User: The target is small ribosomal subunit protein uS8m from Pseudogymnoascus: MSLVNLANVCSHLQNASRARLGLTSVPASNMILSLSLSLQQSGFLRSVTRGGGQPPPVDALSTYVPEPVTQENVASRRLWLGLKYWNNAPVLSQMAMVSKPTKRIYVDATVIAKLVRGRDAGTVRGLRKPGECIFVSTDRGILEARECVERKIGGMLLCRVL

The starting antibody Fv, numbered sequentially along each chain: VH: QVQLVQSGAEVKKPGSSVKVSCKASGGVDGFYSVSWVRQAPGQGLEWMGGILSLSGKANYAQKFQGRVTITADESSAYMELSSLRSEDTAVYYCATSLGVTLDVIFAYWGQGTLVTVSS VL: DIQMTQSPSTLSASVGDRVTITCRASQNISSYLAWYQQKPGKAPNLLIYKASNLHTGVPSRFSGSGSGTEFTLTISSLQPDDLATYYCQQTFTSWTFGQGTKVEVK

Predicted structure:
Amino acid sequence: MSLVNLANVCSHLQNASRARLGLTSVPASNMILSLSLSLQQSGFLRSVTRGGGQPPPVDALSTYVPEPVTQENVASRRLWLGLKYWNNAPVLSQMAMVSKPTKRIYVDATVIAKLVRGRDAGTVRGLRKPGECIFVSTDRGILEARECVERKIGGMLLCRVL
Amino acid sequence: QVQLVQSGAEVKKPGSSVKVSCKASGGVDGFYSVSWVRQAPGQGLEWMGGILSLSGKANYAQKFQGRVTITADESSAYMELSSLRSEDTAVYYCATSLGVTLDVIFAYWGQGTLVTVSS
Amino acid sequence: DIQMTQSPSTLSASVGDRVTITCRASQNISSYLAWYQQKPGKAPNLLIYKASNLHTGVPSRFSGSGSGTEFTLTISSLQPDDLATYYCQQTFTSWTFGQGTKVEVK
Repeated sequence: MSLVNLANVCSHLQNASRARLGLTSVPASNMILSLSLSLQQSGFLRSVTRGGGQPPPVDALSTYVPEPVTQENVASRRLWLGLKYWNNAPVLSQMAMVSKPTKRIYVDATVIAKLVRGRDAGTVRGLRKPGECIFVSTDRGILEARECVERKIGGMLLCRVL
Repeated sequence: QVQLVQSGAEVKKPGSSVKVSCKASGGVDGFYSVSWVRQAPGQGLEWMGGILSLSGKANYAQKFQGRVTITADESSAYMELSSLRSEDTAVYYCATSLGVTLDVIFAYWGQGTLVTVSS
Repeated sequence: DIQMTQSPSTLSASVGDRVTITCRASQNISSYLAWYQQKPGKAPNLLIYKASNLHTGVPSRFSGSGSGTEFTLTISSLQPDDLATYYCQQTFTSWTFGQGTKVEVK
């Protein structure tokens, strides 16, 4: 269930970046928020803003104040994600799940270290391109693979992002 | 606002098991993880284990490995402690990080469940 | 694995005093440390996360500092409402609490 929702976020963000959108939305949930903040921390997103069904004004994004969350609007809440572009190319160009609902891939920090160094681990290919990241669901939050190695934390591989 | 509501106090005999529940309500659309922390009378806080909502994977402190089982559904978590001893008498808390920060911190705590183990 | 040692175990101070509680980790935990306040008969409350970030709703007289292995919680002007036990917690590799510091207000 939740992995299907995360897969939809991956496809949506990749499509939105390729379409050169400045701002796009995804459903508001704590899991999607956690992934979005991890993407922002890794430099793939310019902004992560809670909001309603209408986009924040693009020309006044820095001054935008989202509607308060109420019981009447909680089901329609969205996360509005600012996309980044550099040298006429999207910063987030590819995004795909590693784990799937029918095949969840759990790894320890030693295996993640192999992936970070570019070595394959089982069916998972190592990181090969500059700026490529793998995000991992851990009991300390959604972390990028290099942070997992530093903190000696394993988890479930979520997605690859380039 | 998020509230964690735990099941009521329990009195148990040595050798039996206890299952404590923790239900999240209000403010948010689920939790990222739930941890269980206990506190014996007059003592400090002791992390027992936790579970991730997305994967359902539980991790346990080494001290409790083999005696504790933590499970969860979308809005509730459960902790079962088996082979109870008198030193397991404590208040048991659930605590959660709702996944709204990059650090897993125990921002929300249940009210606590007193478990008394006596013959 | 990682041991967390608080000092002092108990302290007594007057209203208005500056109070300092220290927490030492047995190994480098970067800034992954939280502070909690627990009043008698109540669940703990989060005060500080990631060493120095004040949790929402916590009075500004509370502050945290430190990194690596040494961390400090400071109450700039002790209030009667600050009667509590304070715990540090490493969040770097797992969740390990310090043994607690009981603060008494004279």

Expert: All structures and binding changes here are predicted by a model, not measured in a lab.

User: What does VH Leu52Asn/Ser55Met/Ile105Gly do?

Expert: It outperforms the start in silico and becomes the running best. In CDR-H2, Asn52 replaces leucine's packing with hydrogen bonds to target Ser137 and the Thr138 backbone. Ser55 touched only target Tyr106, whereas the longer Met55 also reaches Ser137, Gly155 and Met156. Position 105 makes no steady contact either way. The pose shifts too, so credit cannot be divided.

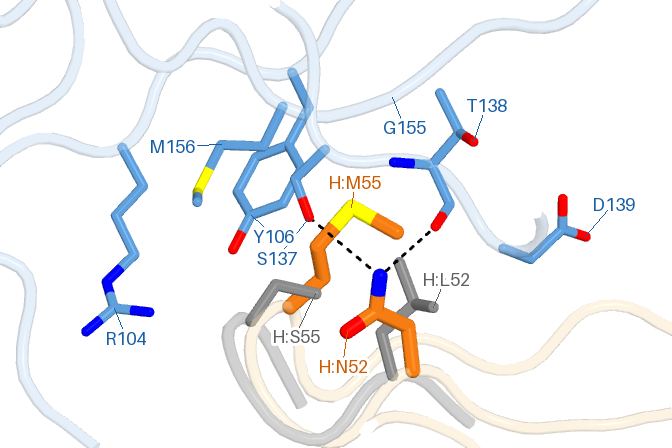
VH Ser55Met/Leu52Asn near target Tyr106, Ser137 and Thr138, with old side chains gray, new ones orange and target residues blue. Throughout, dashed lines are the polar contacts of just the one model drawn; only those that persist from model to model count as bonds in the text.

User: And VH Leu54Trp/Met55Phe with VL Trp95Glu?

Expert: A large predicted gain makes this the running best. VL Glu95 forms a salt bridge with target Arg140, which tryptophan only lay against. As the pose shifts, VH Phe55 takes over the hydrophobic patch Leu54 covered, target Leu3, Met31, Met156 and Leu158, while VH Trp54 settles against target Asn30, Met31 and Ser34. Charge pairing and aromatic packing may both contribute.

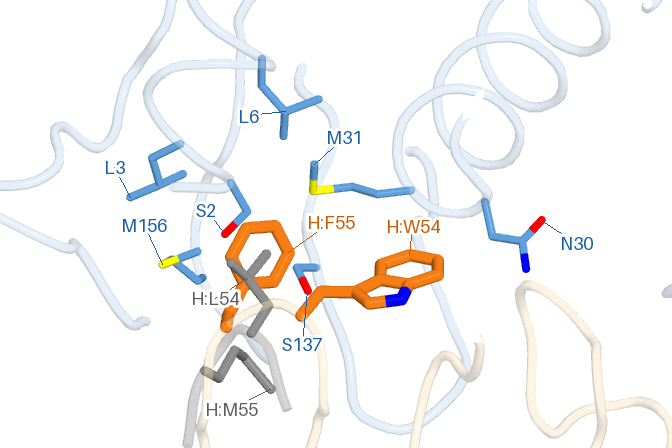
VH Met55Phe/Leu54Trp near target Leu3, Met31 and Met156.

User: What about VH Leu98Met/Thr101Ser with VL Tyr32Asn?

Expert: It underperforms in silico and is dropped. VH Ser101 loses threonine's hydrogen bond to the target Arg140 backbone, and VL Asn32 only grazes target Arg151, where tyrosine's ring rested. Either loss could matter. VH position 98 has no lasting contact before or after.

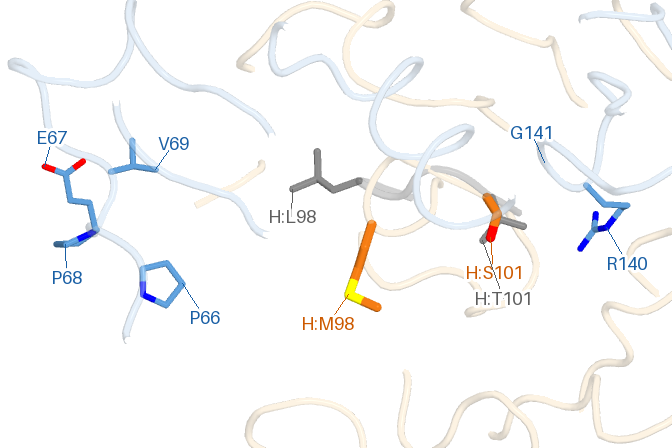
VH Thr101Ser/Leu98Met near target Val69, Arg140 and Gly141.

User: How does VH Val100Phe/Thr101Tyr with VL Phe92Glu fare?

Expert: The predicted loss is large, so the running best stays. In CDR-H3, Phe100 touches the same residues as valine, and Tyr101 trades the bond to target Arg140 for one to Ser38 and some packing. VL Glu92 keeps a backbone hydrogen bond to target Arg151 but loses the ring's packing, without gaining a salt bridge.

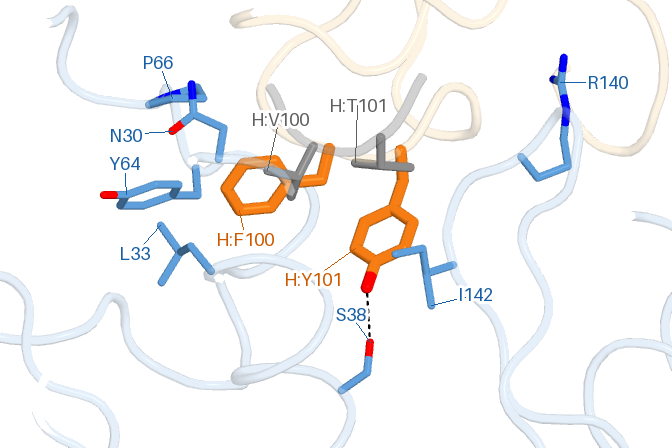
VH Val100Phe/Thr101Tyr near target Leu33, Ser38 and Arg140.

User: What happens with VH Trp54Ser/Asn59His and VL Thr93Trp?

Expert: It is far less likely to bind, by the model, and is discarded. Previously, VH Trp54 covered target Met31, VH Asn59 hydrogen-bonded to target Asp139, and VL Thr93 sat at the interface's edge. This variant has no reliable pose, so new contacts cannot explain the result.

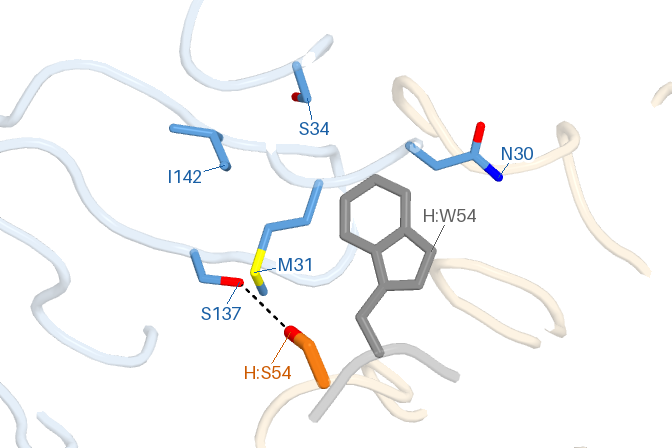
VH Trp54Ser near target Asn30, Met31 and Ser34.

User: And VH Phe55His/Tyr108Phe with VL Thr91Arg?

Expert: This underperforms badly in silico and is not kept. The more polar VH His55 leaves the hydrophobic patch and touches only target Tyr106. VL Arg91 retains its backbone hydrogen bonds but brings positive charge close to target Arg140. Both look unfavorable, while VH position 108 stays off the interface.

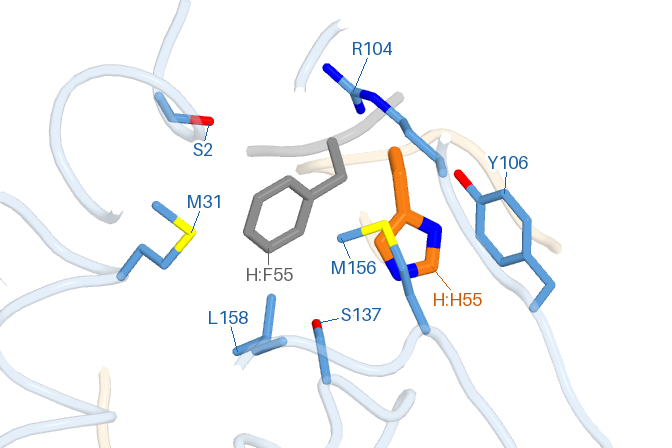
VH Phe55His near target Met31, Tyr106 and Met156.

User: What of VH Gly99Arg/Val100Thr with VL Phe92Ser?

Expert: The model gives a large loss, leaving the running best in place. VH Arg99, like glycine, finds no steady partner, and VH Thr100 loses valine's contact with target Asn30. VL Ser92 gives up ring packing on target Arg151. The pose also moves, clouding the cause.

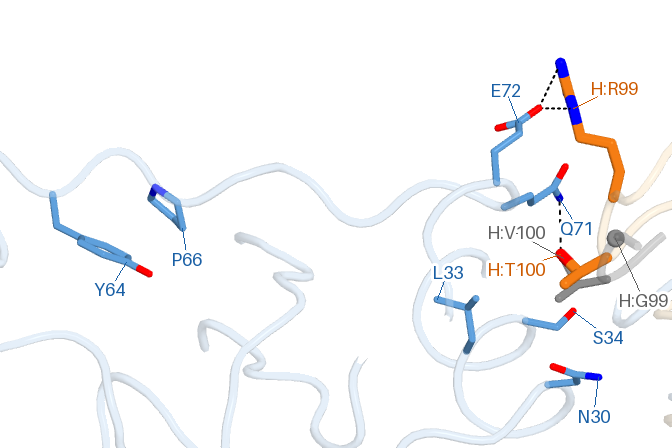
VH Val100Thr/Gly99Arg near target Asn30, Leu33 and Ser34.

User: How about VH Gly99Thr with VL Phe92Thr/Ser94Gly?

Expert: By the model it is much less likely to bind, and it is set aside. In CDR-L3, Phe92 had rested on target Arg151 and Ser94's backbone had bonded to target Arg140, while VH Gly99 had no steady contact. The new pose is too uncertain to show what replaces these interactions.

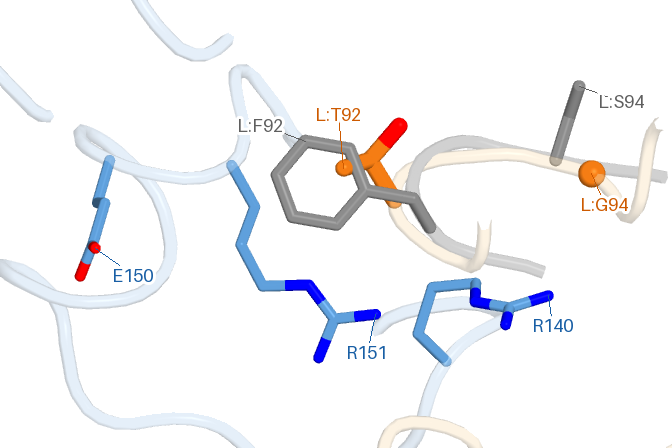
VL Phe92Thr/Ser94Gly near target Arg140 and Arg151.

User: What does VH Trp54Asn/Asn59Arg/Asp103Glu do?

Expert: It brings a large predicted loss and is not carried forward. In a shifted pose, VH Asn54 keeps only target Met31 of tryptophan's partners. VH Arg59 turns a hydrogen bond with target Asp139 into a salt bridge but approaches the like-charged Arg140. VH Glu103, despite keeping aspartate's charge, loses the salt bridge to target Arg151, suggesting that length matters.

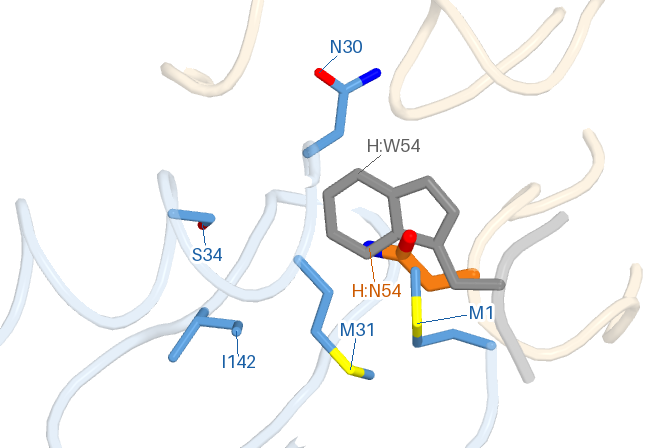
VH Trp54Asn near target Asn30, Met31 and Ser34.

User: And VH Ser33Ile/Trp54Leu/Phe55Met?

Expert: This outperforms the running best in silico and replaces it. VH Leu54 returns to the hydrophobic patch, touching target Ser2, Leu3, Leu6, Met31 and Met156, and its backbone bonds to Arg104. VH Met55 moves over to target Tyr106, Ser137, Thr138 and Met156. VH Ile33 only brushes the target. The pose shifts, and VH Asp29 gains backbone hydrogen bonds to target Ala28 and Asn30, so the benefit may be spread across loops.

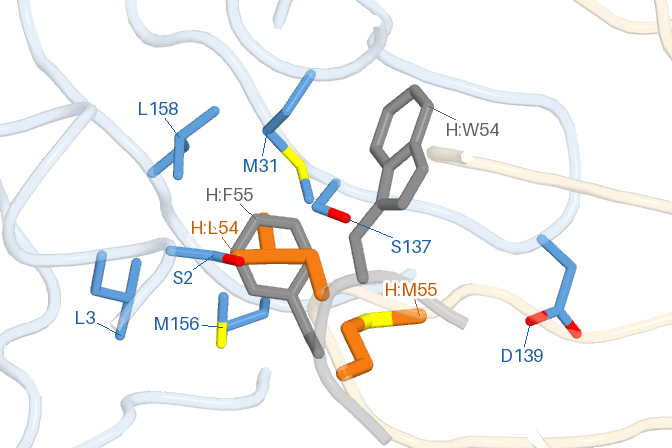
VH Trp54Leu/Phe55Met near target Leu3, Met31 and Met156.

User: What about VH Phe31Gly/Tyr32Phe/Ala107Pro?

Expert: The result is a predicted loss, so the running best holds. VH Phe32 keeps most of tyrosine's packing but lacks the hydroxyl that bonded to target Ser137, a plausible cost. Position 31 makes little contact and 107 no steady contact, though glycine and proline could alter loop shape. VH Asp29's backbone pairing disappears as the pose moves.

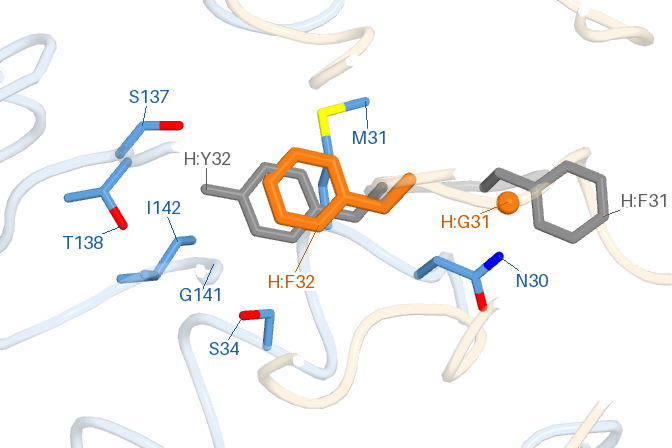
VH Tyr32Phe/Phe31Gly near target Asn30, Met31 and Ser137.

User: How does VH Thr96Ser/Gly99Tyr with VL Thr93His fare?

Expert: It underperforms by a wide margin in silico and is dropped. VH Tyr99 swaps glycine's backbone bond to target Asn30 for one to Ser34 and packs against Asn30, Leu33 and Leu37. VL His93, replacing a marginal threonine, engages target Arg151 and Ile153, while VH position 96 stays clear. These additions don't explain the loss, but VH Asp29's lost backbone pairing might.

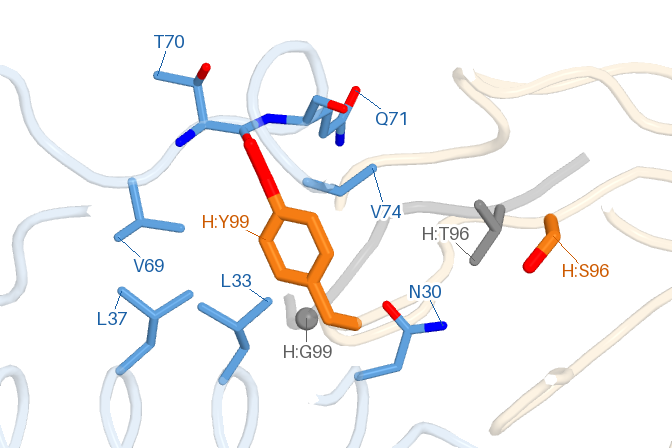
VH Gly99Tyr/Thr96Ser near target Asn30, Leu33 and Leu37.

User: And VH Tyr32His/Asn52Gln with VL Glu95Gly?

Expert: The model makes it far less likely to bind, so it is not kept. The pose shifts, and VH His32 retains only target Asn30 and Met31, losing the Ser137 bond. The longer VH Gln52 still bonds to target Ser137 but misses the Thr138 backbone. VL Gly95 forfeits the salt bridge to target Arg140. Any of these could contribute.

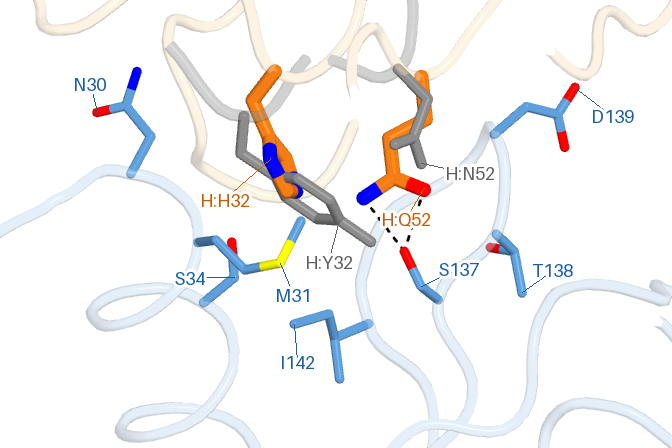
VH Tyr32His/Asn52Gln near target Met31, Ser137 and Thr138.

User: What happens with VH Tyr32Gln/Met55Gln/Thr101Tyr?

Expert: There is a large predicted loss, and the running best stands. VH Gln32 only skims target Met31, giving up tyrosine's broad packing and hydrogen bond. VH Gln55 adds hydrogen bonds to target Tyr106 and Ser137 but packs less widely than methionine. VH Tyr101 leans on target Arg140 and Gly141, which threonine grazed. The additions apparently cannot offset the losses.

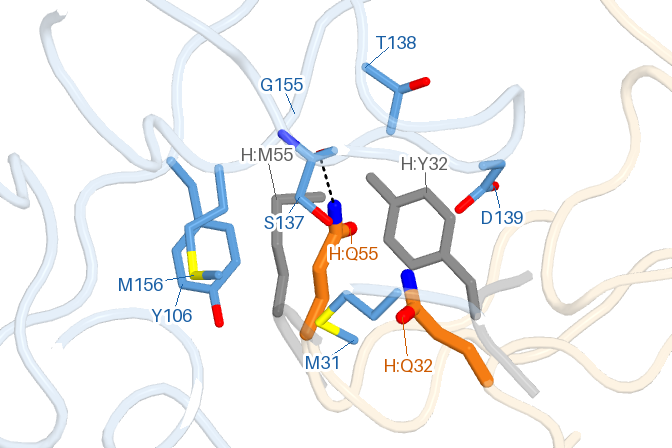
VH Met55Gln/Tyr32Gln near target Met31, Tyr106 and Ser137.

User: Which design is best overall, and what does this target want?

Expert: The VH Ser33Ile/Trp54Leu/Phe55Met variant is best, with a confidently modelled interface and a large predicted gain over the start. Its net changes are VH Ser33Ile/Leu52Asn/Ser55Met/Ile105Gly and VL Trp95Glu: VH: QVQLVQSGAEVKKPGSSVKVSCKASGGVDGFYIVSWVRQAPGQGLEWMGGINSLMGKANYAQKFQGRVTITADESSAYMELSSLRSEDTAVYYCATSLGVTLDVGFAYWGQGTLVTVSS VL: DIQMTQSPSTLSASVGDRVTITCRASQNISSYLAWYQQKPGKAPNLLIYKASNLHTGVPSRFSGSGSGTEFTLTISSLQPDDLATYYCQQTFTSETFGQGTKVEVK

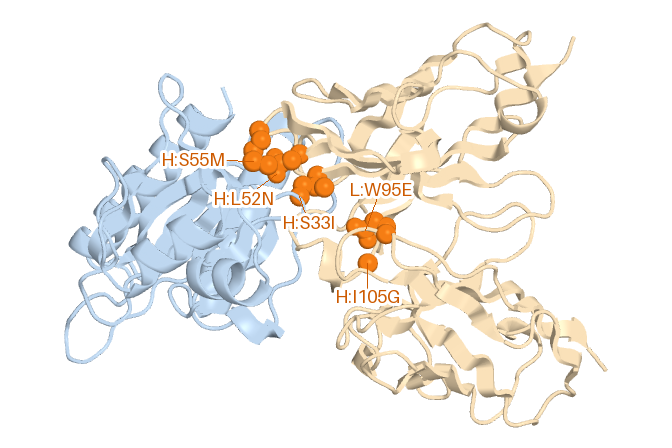
The final complex, with the target pale blue, the binder pale orange and side chains that differ from the start as orange spheres.

Because changes always came together, individual preferences are inferences. The predictions favor hydrophobic side chains at VH 54 and 55, especially leucine and methionine, around target Leu3, Met31 and Met156. They favor VH Tyr32 for both ring and hydroxyl, and the short amide of VH Asn52 beside target Ser137 and Thr138. Target Arg140 and Arg151 suit the acids VH Asp103 and VL Glu95, with VL Tyr32 against Arg151.

They argue against polar residues at VH 54 and 55, positive charge near target Arg140, replacing VH Gly99 or VL Phe92, and changes that break VH Asp29's backbone pairing with the target.